The target was a bacterial gamma-butyrobetaine hydroxylase-like N-terminal domain-containing protein.

Target sequence: MDHFPTKISANRTNRILTIEWDDGHVSQYPFGLLRAACPCASCRGGHEYMRSEPDEEVFEVNLPESPATRMKKLEAVGSYAITIEWEDGHHFGIFNWHYLRKLCPCEICRPSK

Starting nanobody, numbered sequentially: QVQLVESGGGLVQPGGSLRLSCAASGFIFSVSAMNWVRQPPGKGLEWVSGIHPKGDKTTYADSVEGRFTIIRDNDKKMVYLQMTSLKTEDTAVYYCARYLLTIDGQELDHEGQGTQVTVSS

Co-folded model of the target and the binder:
Amino acid sequence: MDHFPTKISANRTNRILTIEWDDGHVSQYPFGLLRAACPCASCRGGHEYMRSEPDEEVFEVNLPESPATRMKKLEAVGSYAITIEWEDGHHFGIFNWHYLRKLCPCEICRPSK
Amino acid sequence: QVQLVESGGGLVQPGGSLRLSCAASGFIFSVSAMNWVRQPPGKGLEWVSGIHPKGDKTTYADSVEGRFTIIRDNDKKMVYLQMTSLKTEDTAVYYCARYLLTIDGQELDHEGQGTQVTVSS
């Protein structure tokens, strides 16, 4: 099922990225989770299939506050994704809508956690 | 590059109708979801309606459901908002967008100039 965002908002004080989806669902991502789950080739060491869904272990790490988890820039990538530049200079991850939906850490999307 | 040009706004009486248009260029329109958002006087942007790339699914804010219809034409790269039963509360500048993107409450991108809709006696 394809879901599209209607609004994406980053709050750098609270260190949360919020996505409001077209089905009414709201996802909130701590910046540490976003950095741990970066889908880029250098962060994953691989290519195609490993970046389609996040690894389960990223939900257990939630990296702490540091330049690597401070959002410097947030930009649209076409109509299908966003990219995040972190204050440590990392900016290669393309977070598409499918990946982000699978990364949602809420009780509905990740029950029994 | 990406350009969205809104038109069709104007002054209309309560209960009236209006059709807004959005001409898109600079991106692959047929694979993009599109949305209408509006900015009432002195307020922030609020989402109004969205439409999937194929046009097979539409969504509406509660405040406009049943009165507004979003439509797209992928051959002409157009999205429309058919508004009926207009209320004074619908007075706003209307924008089309692929989605809203903000950081710390500040919009990162207004891709078009918007079109003013004023509903007044």

All structures and effects came from computed predictions and comparisons between them, not from measurement.

## Mutant 1

Asn35Tyr and Thr102Met were made in the starting binder, the first reference (the best design so far). Asn35 had grazed target Pro5 and Thr6, and Thr102 had formed backbone hydrogen bonds with target Ile8 and Ala10. Per the model, the pair probably impaired recognition severely. No reliable pose emerged, though the bulky tyrosine may have crowded the interface.

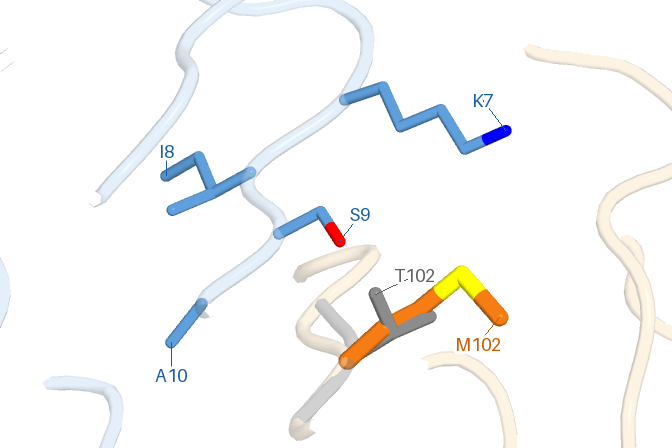
Thr102Met is shown with target Ile8, Ser9 and Ala10 (old side chain gray, new orange, target blue). Only one of the repeated predictions is pictured each time, with dashes for its possible hydrogen bonds; some don't hold up in repeat predictions, and the text doesn't count them.

## Mutant 2

This mutant combined Val31Arg, His52Asn and Glu107Pro. Only His52 had made steady contacts, resting against target Phe4 and hydrogen-bonding to Asp22. Once these were introduced, the predicted interaction weakened. Arg31 only brushed target Phe4, Pro107 made no steady contact, and Asn52 lost both partners, perhaps for lack of reach.

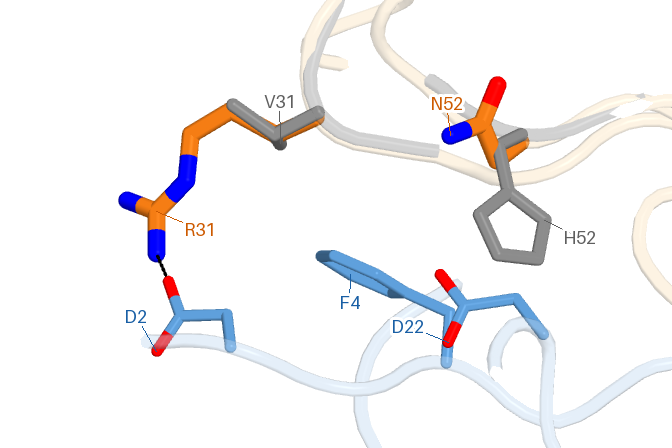
His52Asn and Val31Arg appear near target Phe4 and Asp22, with the old binder overlaid on the new pose.

## Mutant 3

Leu100Lys and Ile103Thr altered the binder's third hypervariable loop. Leu100 had paired its backbone with target Thr6 and Ile8 and lain against Lys7, while Ile103 had contacted target Ala10, Arg12 and Met71. Predicted binding decreased sharply. The binder could not be placed confidently, possibly reflecting repulsion from target Lys7 or lost nonpolar contact.

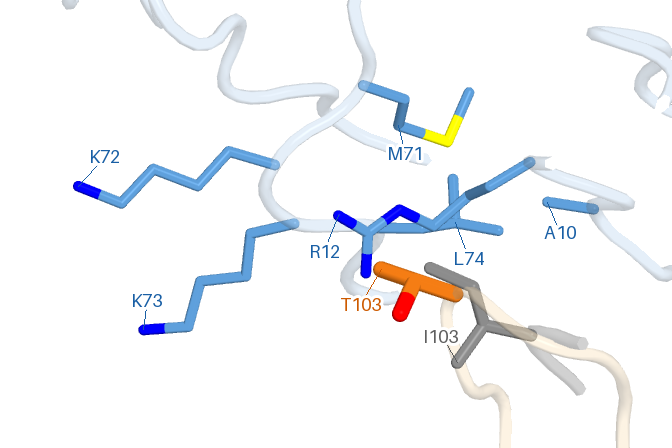
Ile103Thr is shown with target Ala10, Arg12 and Met71.

## Mutant 4

Tyr99Asn was paired with Asp104Ser. Tyr99 had nestled against target Pro5, Thr6, Ile8 and Trp97, while Asp104 had hydrogen-bonded to the backbone of target Ala10 and Arg12 and formed a salt bridge with the latter. The model suggested greatly impaired recognition. The pose was uncertain, but asparagine would offer less packing surface, and serine no charge.

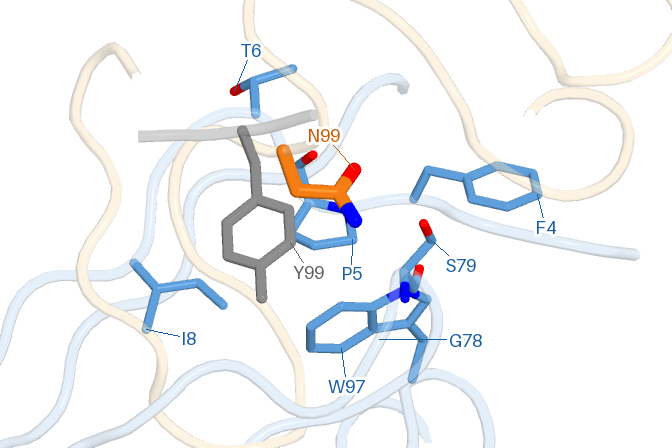
Tyr99Asn is overlaid on the reference pose beside target Pro5, Ile8 and Trp97.

## Mutant 5

Ala33Pro, Leu101Ile and Leu108Met were combined. Ala33 had touched target Phe4, both leucines had touched target Leu74, and Leu101 had also met target Ile8, Glu75 and Ala76. With these in place, the modelled interaction weakened greatly. Pro33 kept its contact, but Ile101 lost target Glu75 and Met108 disengaged. Binder Tyr99 traded target Thr6 and Ile8 for Ser79, and binder Ile103 reached target Leu74, suggesting an unfavorable loop shift.

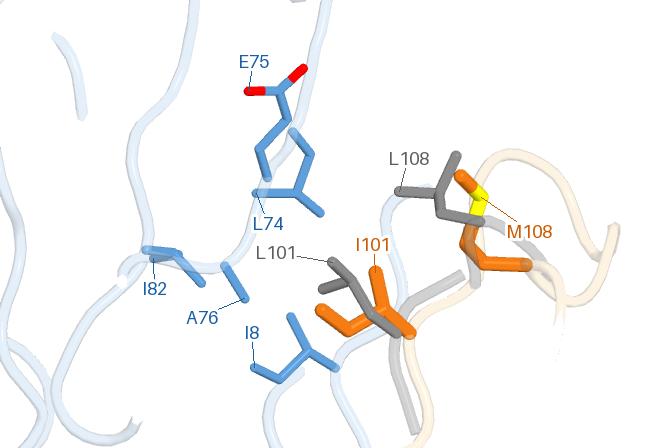
Leu101Ile and Leu108Met appear with target Ile8, Leu74 and Glu75.

## Mutant 6

Pro53Val accompanied Ile103Thr. Pro53 had leaned on target Phe4, and Ile103 on target Ala10, Arg12 and Met71. The computed change in binding was a large decrease. No dependable pose remained. As in mutant 3, polar threonine may have suited this packing site poorly, although it was never tested alone.

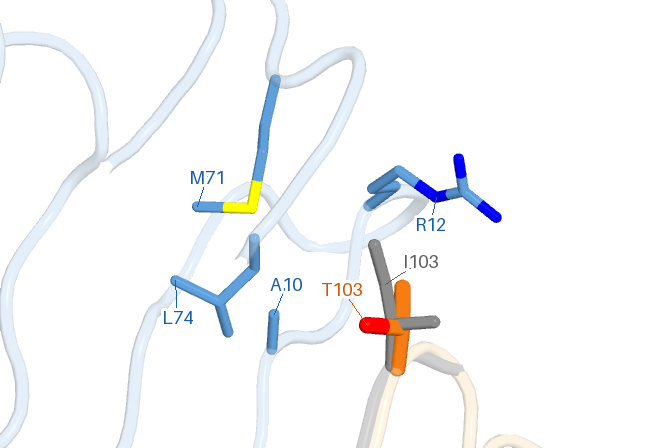
Ile103Thr is drawn beside target Ala10, Arg12, Met71 and Leu74.

## Mutant 7

Ser32Gln and Leu108Trp enlarged two side chains. Ser32 had hydrogen-bonded to target Ser79, and Leu108 had contacted target Leu74. According to the model, recognition was probably impaired. Gln32 touched its partner without the hydrogen bond, and Trp108 only skimmed its own. Binder Ile103 gained target Leu74, while binder Leu101 lost target Ala76. The larger residues possibly fitted less closely.

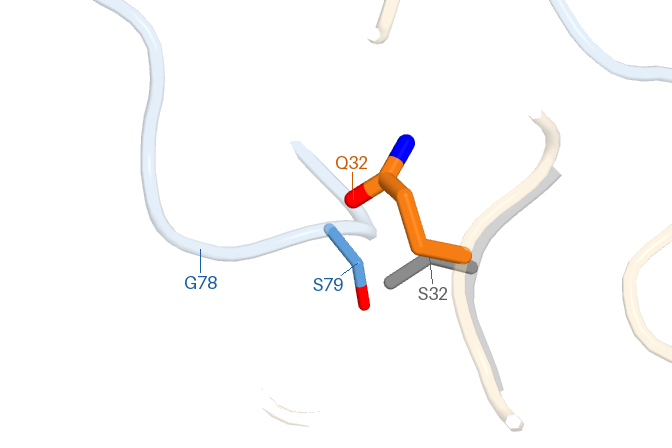
Ser32Gln is shown with target Gly78 and Ser79.

## Mutant 8

Ser32Phe, Asn35Val and Leu101Ile changed, respectively, the hydrogen-bond partner of target Ser79, a light contact with target Pro5 and Thr6, and the packing against target Ile8 and Leu74 to Ala76. Once they were made, the predicted interaction weakened sharply. The pose was unresolved, leaving loss of the serine hydroxyl as one possible cause.

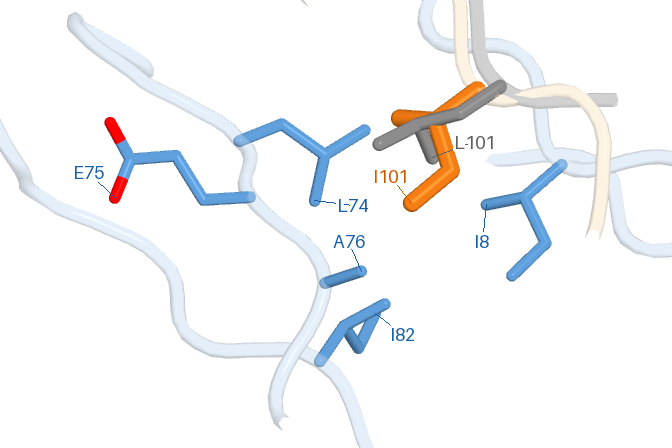
Leu101Ile appears among target Ile8, Leu74 and Ala76.

## Mutant 9

Tyr99Arg was combined with Ile103Val. Tyr99 had contacted target Pro5, Thr6, Ile8 and Trp97, and Ile103 target Ala10, Arg12 and Met71. Predicted binding increased, and this mutant became the reference. Arg99 gave up the ring's packing for a hydrogen bond to the backbone of target Gly78, while Val103 exchanged target Met71 for Leu74. Arginine's long reach to a backbone carbonyl may have helped, though neither replacement was isolated.

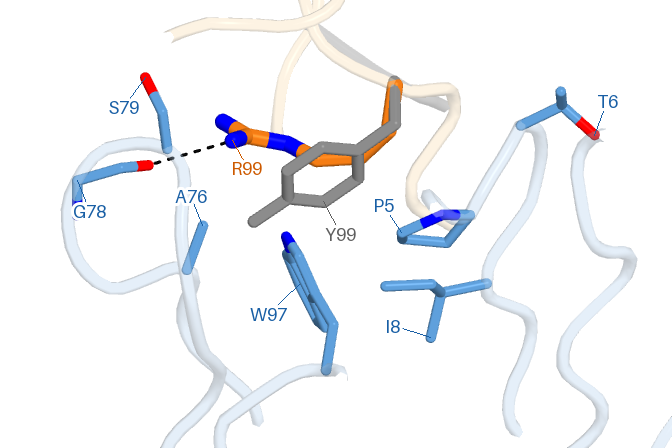
Tyr99Arg is shown with target Pro5, Ile8, Gly78 and Trp97.

## Mutant 10

Phe27Thr, Arg98Thr and Val103Ile were made in the new reference. Phe27 had grazed target Ser79, Arg98 had hydrogen-bonded to it, and Val103 had touched target Ala10, Arg12 and Leu74. Per the model, recognition probably suffered severely. No trustworthy pose resulted. Since isoleucine had fitted originally, the threonines were likelier causes, perhaps through loss of the Arg98 bond.

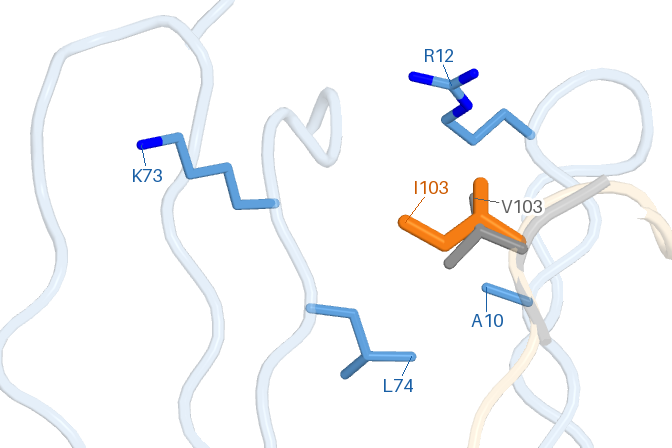
Val103Ile appears beside target Ala10, Arg12 and Leu74.

## Mutant 11

This mutant carried Ala33Leu, His52Asn and Arg99Tyr. Ala33 and His52 had lain against target Phe4, His52 had also bonded to target Asp22, and Arg99 to target Gly78. After these replacements, the computed interaction was far weaker. Placement was uncertain, but crowding near target Phe4 and lost hydrogen bonds were plausible reasons.

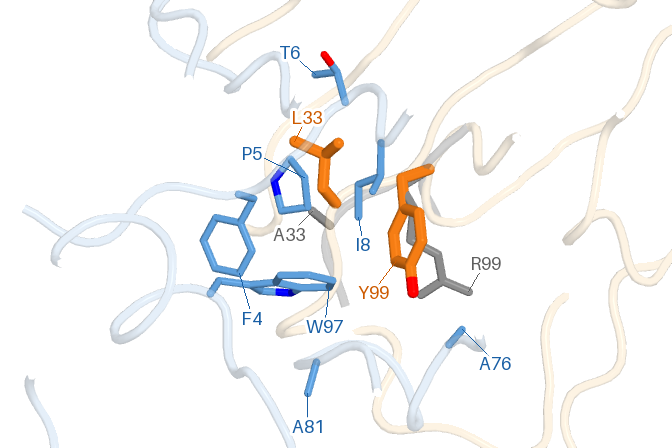
Arg99Tyr and Ala33Leu are drawn with target Phe4, Pro5 and Trp97.

## Mutant 12

Phe27Pro, Arg99Lys and Leu101Phe came together. Phe27 had brushed target Ser79, Arg99 had bonded to target Gly78, and Leu101 had contacted target Ile8, Leu74 and Ala76. Expected binding fell steeply. Without a credible pose the cause remained unclear, although keeping a positive charge at binder position 99 did not suffice here.

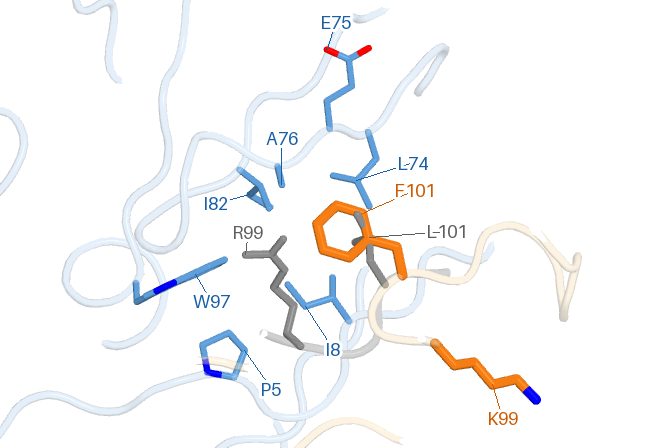
Leu101Phe and Arg99Lys appear with target Ile8, Leu74 and Trp97.

## Mutant 13

Leu101Ile was paired with Thr102Met. Leu101 had touched target Ile8, Leu74 and Ala76, and Thr102 had paired with the backbone of target Ile8 and Ala10. The model indicated that recognition probably stayed intact, and the reference was retained. Ile101 lost target Leu74, while Met102 kept the backbone bonds and added contact with target Ser9. Such bonds need no particular side chain, which may explain the tolerance.

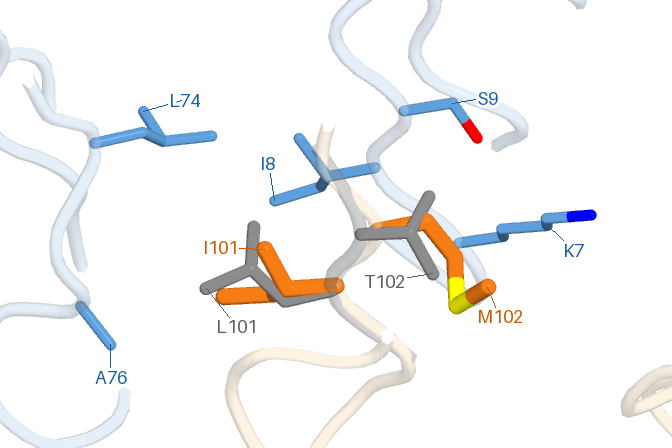
Thr102Met and Leu101Ile are shown with target Ile8, Ser9 and Leu74.

## Mutant 14

Phe27Tyr and Arg99Leu changed the residues that had grazed target Ser79 and bonded to target Gly78, respectively. Once both were introduced, the predicted interaction weakened greatly. Tyr27 made no steady contact, and Leu99 settled against target Pro5, Ile8 and Trp97. Despite new contacts from binder Val31 and Leu101, binder Arg98 and Leu100 lost hydrogen bonds to target Ser79 and Thr6, respectively. Nonpolar packing apparently substituted poorly for the polar links.

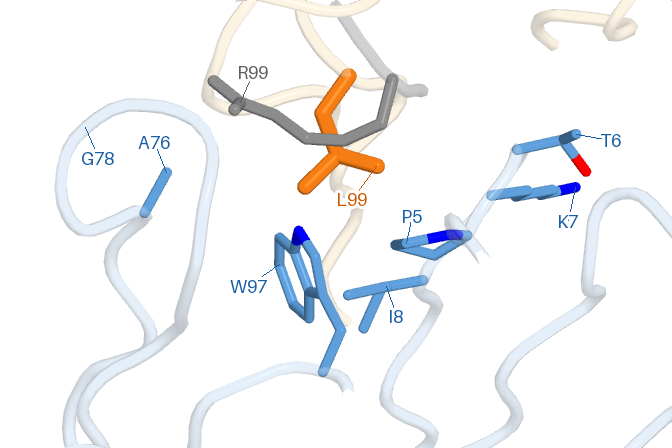
Arg99Leu appears among target Pro5, Ile8, Gly78 and Trp97.

## Mutant 15

His52Asn accompanied Val103Gly. His52 had engaged target Phe4 and Asp22, and Val103 target Ala10, Arg12 and Leu74. The modelled change in binding was a large decrease. No pose was convincing, and both smaller residues presumably sacrificed packing.

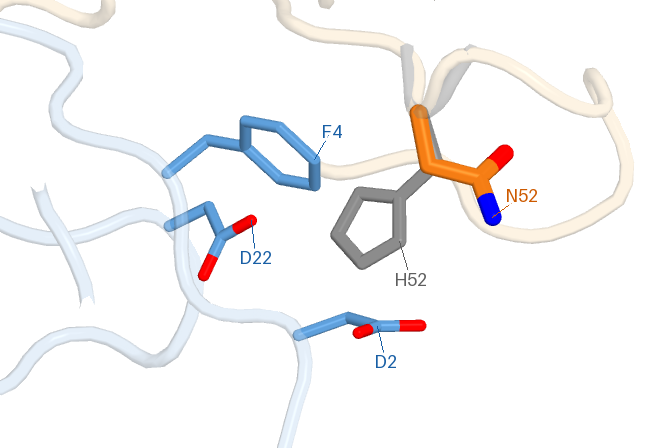
His52Asn is overlaid on the reference pose near target Asp2, Phe4 and Asp22.

## Mutant 16

Ile28Thr, His52Arg and Val103Ile were combined. Ile28 had lacked steady contacts, His52 had engaged target Phe4 and Asp22, and Val103 target Ala10, Arg12 and Leu74. Per the model, recognition was probably enhanced, and this mutant became the reference. Arg52 stayed against target Phe4, formed a salt bridge with Asp22, and hydrogen-bonded to His3 and the Asp2 backbone. Binder Ile103 regained target Met71 in place of Leu74, while binder Thr28 remained unengaged. A long cation plausibly suited this acidic patch, though its effect was not isolated.

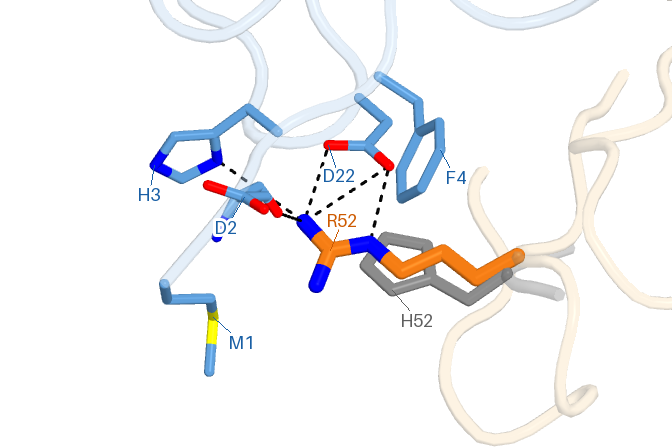
His52Arg is shown with target Asp2, His3, Phe4 and Asp22.

## Mutant 17

Arg52His and Arg99Tyr restored two starting residues. Arg52 had engaged target Asp2, His3, Phe4 and Asp22, and Arg99 target Gly78. With both reverted, the predicted interaction weakened greatly. His52 kept only target Phe4 and a hydrogen bond to Asp22, Tyr99 resumed its original packing, and binder Arg98 bonded to target Gly78. Because binder Thr28 and Ile103 were unchanged, the loss traced to the two reversions as a pair, probably through forfeited polar contacts.

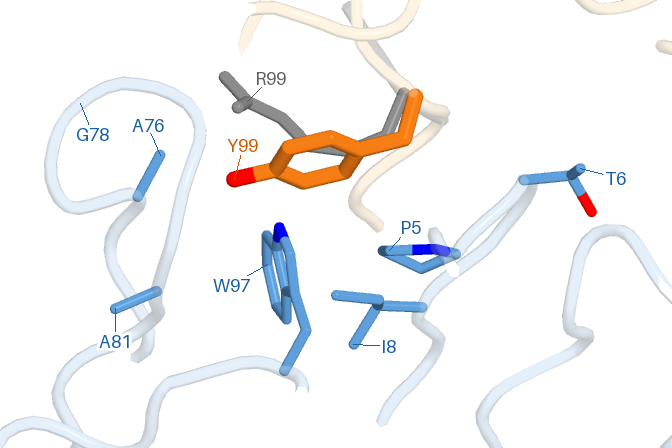
Arg99Tyr appears with target Pro5, Ile8, Gly78 and Trp97.

## Final design and target preferences

Mutant 16 was the best design. It differed from the start by Ile28Thr, His52Arg and Tyr99Arg and was predicted to bind far better.

Final sequence: QVQLVESGGGLVQPGGSLRLSCAASGFTFSVSAMNWVRQPPGKGLEWVSGIRPKGDKTTYADSVEGRFTIIRDNDKKMVYLQMTSLKTEDTAVYYCARRLLTIDGQELDHEGQGTQVTVSS

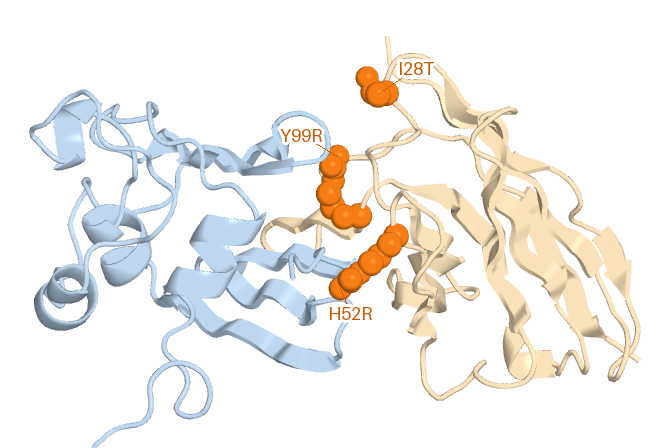
The final complex is shown with the target pale blue, the binder pale orange and side chains differing from the start as orange spheres.

The predictions favored a binder loop whose backbone at Leu100, Thr102 and Asp104 paired with the target strand from Thr6 to Ala10. Around it, they favored aliphatic side chains at binder positions 101, 103 and 108, and an acid at 104 facing target Arg12. Arginines were preferred together at binder position 52, toward the target's N-terminus and Asp22, and at 99, toward the target Gly78 backbone. Binder Ser32 and Arg98 supplied hydrogen bonds to target Ser79, while the compact binder residues Ala33 and Pro53 met target Phe4.

The predictions disfavored mutants with asparagine at binder position 52, threonine or glycine at 103, lysine at 100, added bulk at 32, 33, 35 or 108, or loss of Arg98, Arg99 or Asp104. These cautions all came from combined replacements, so their individual weights remained uncertain.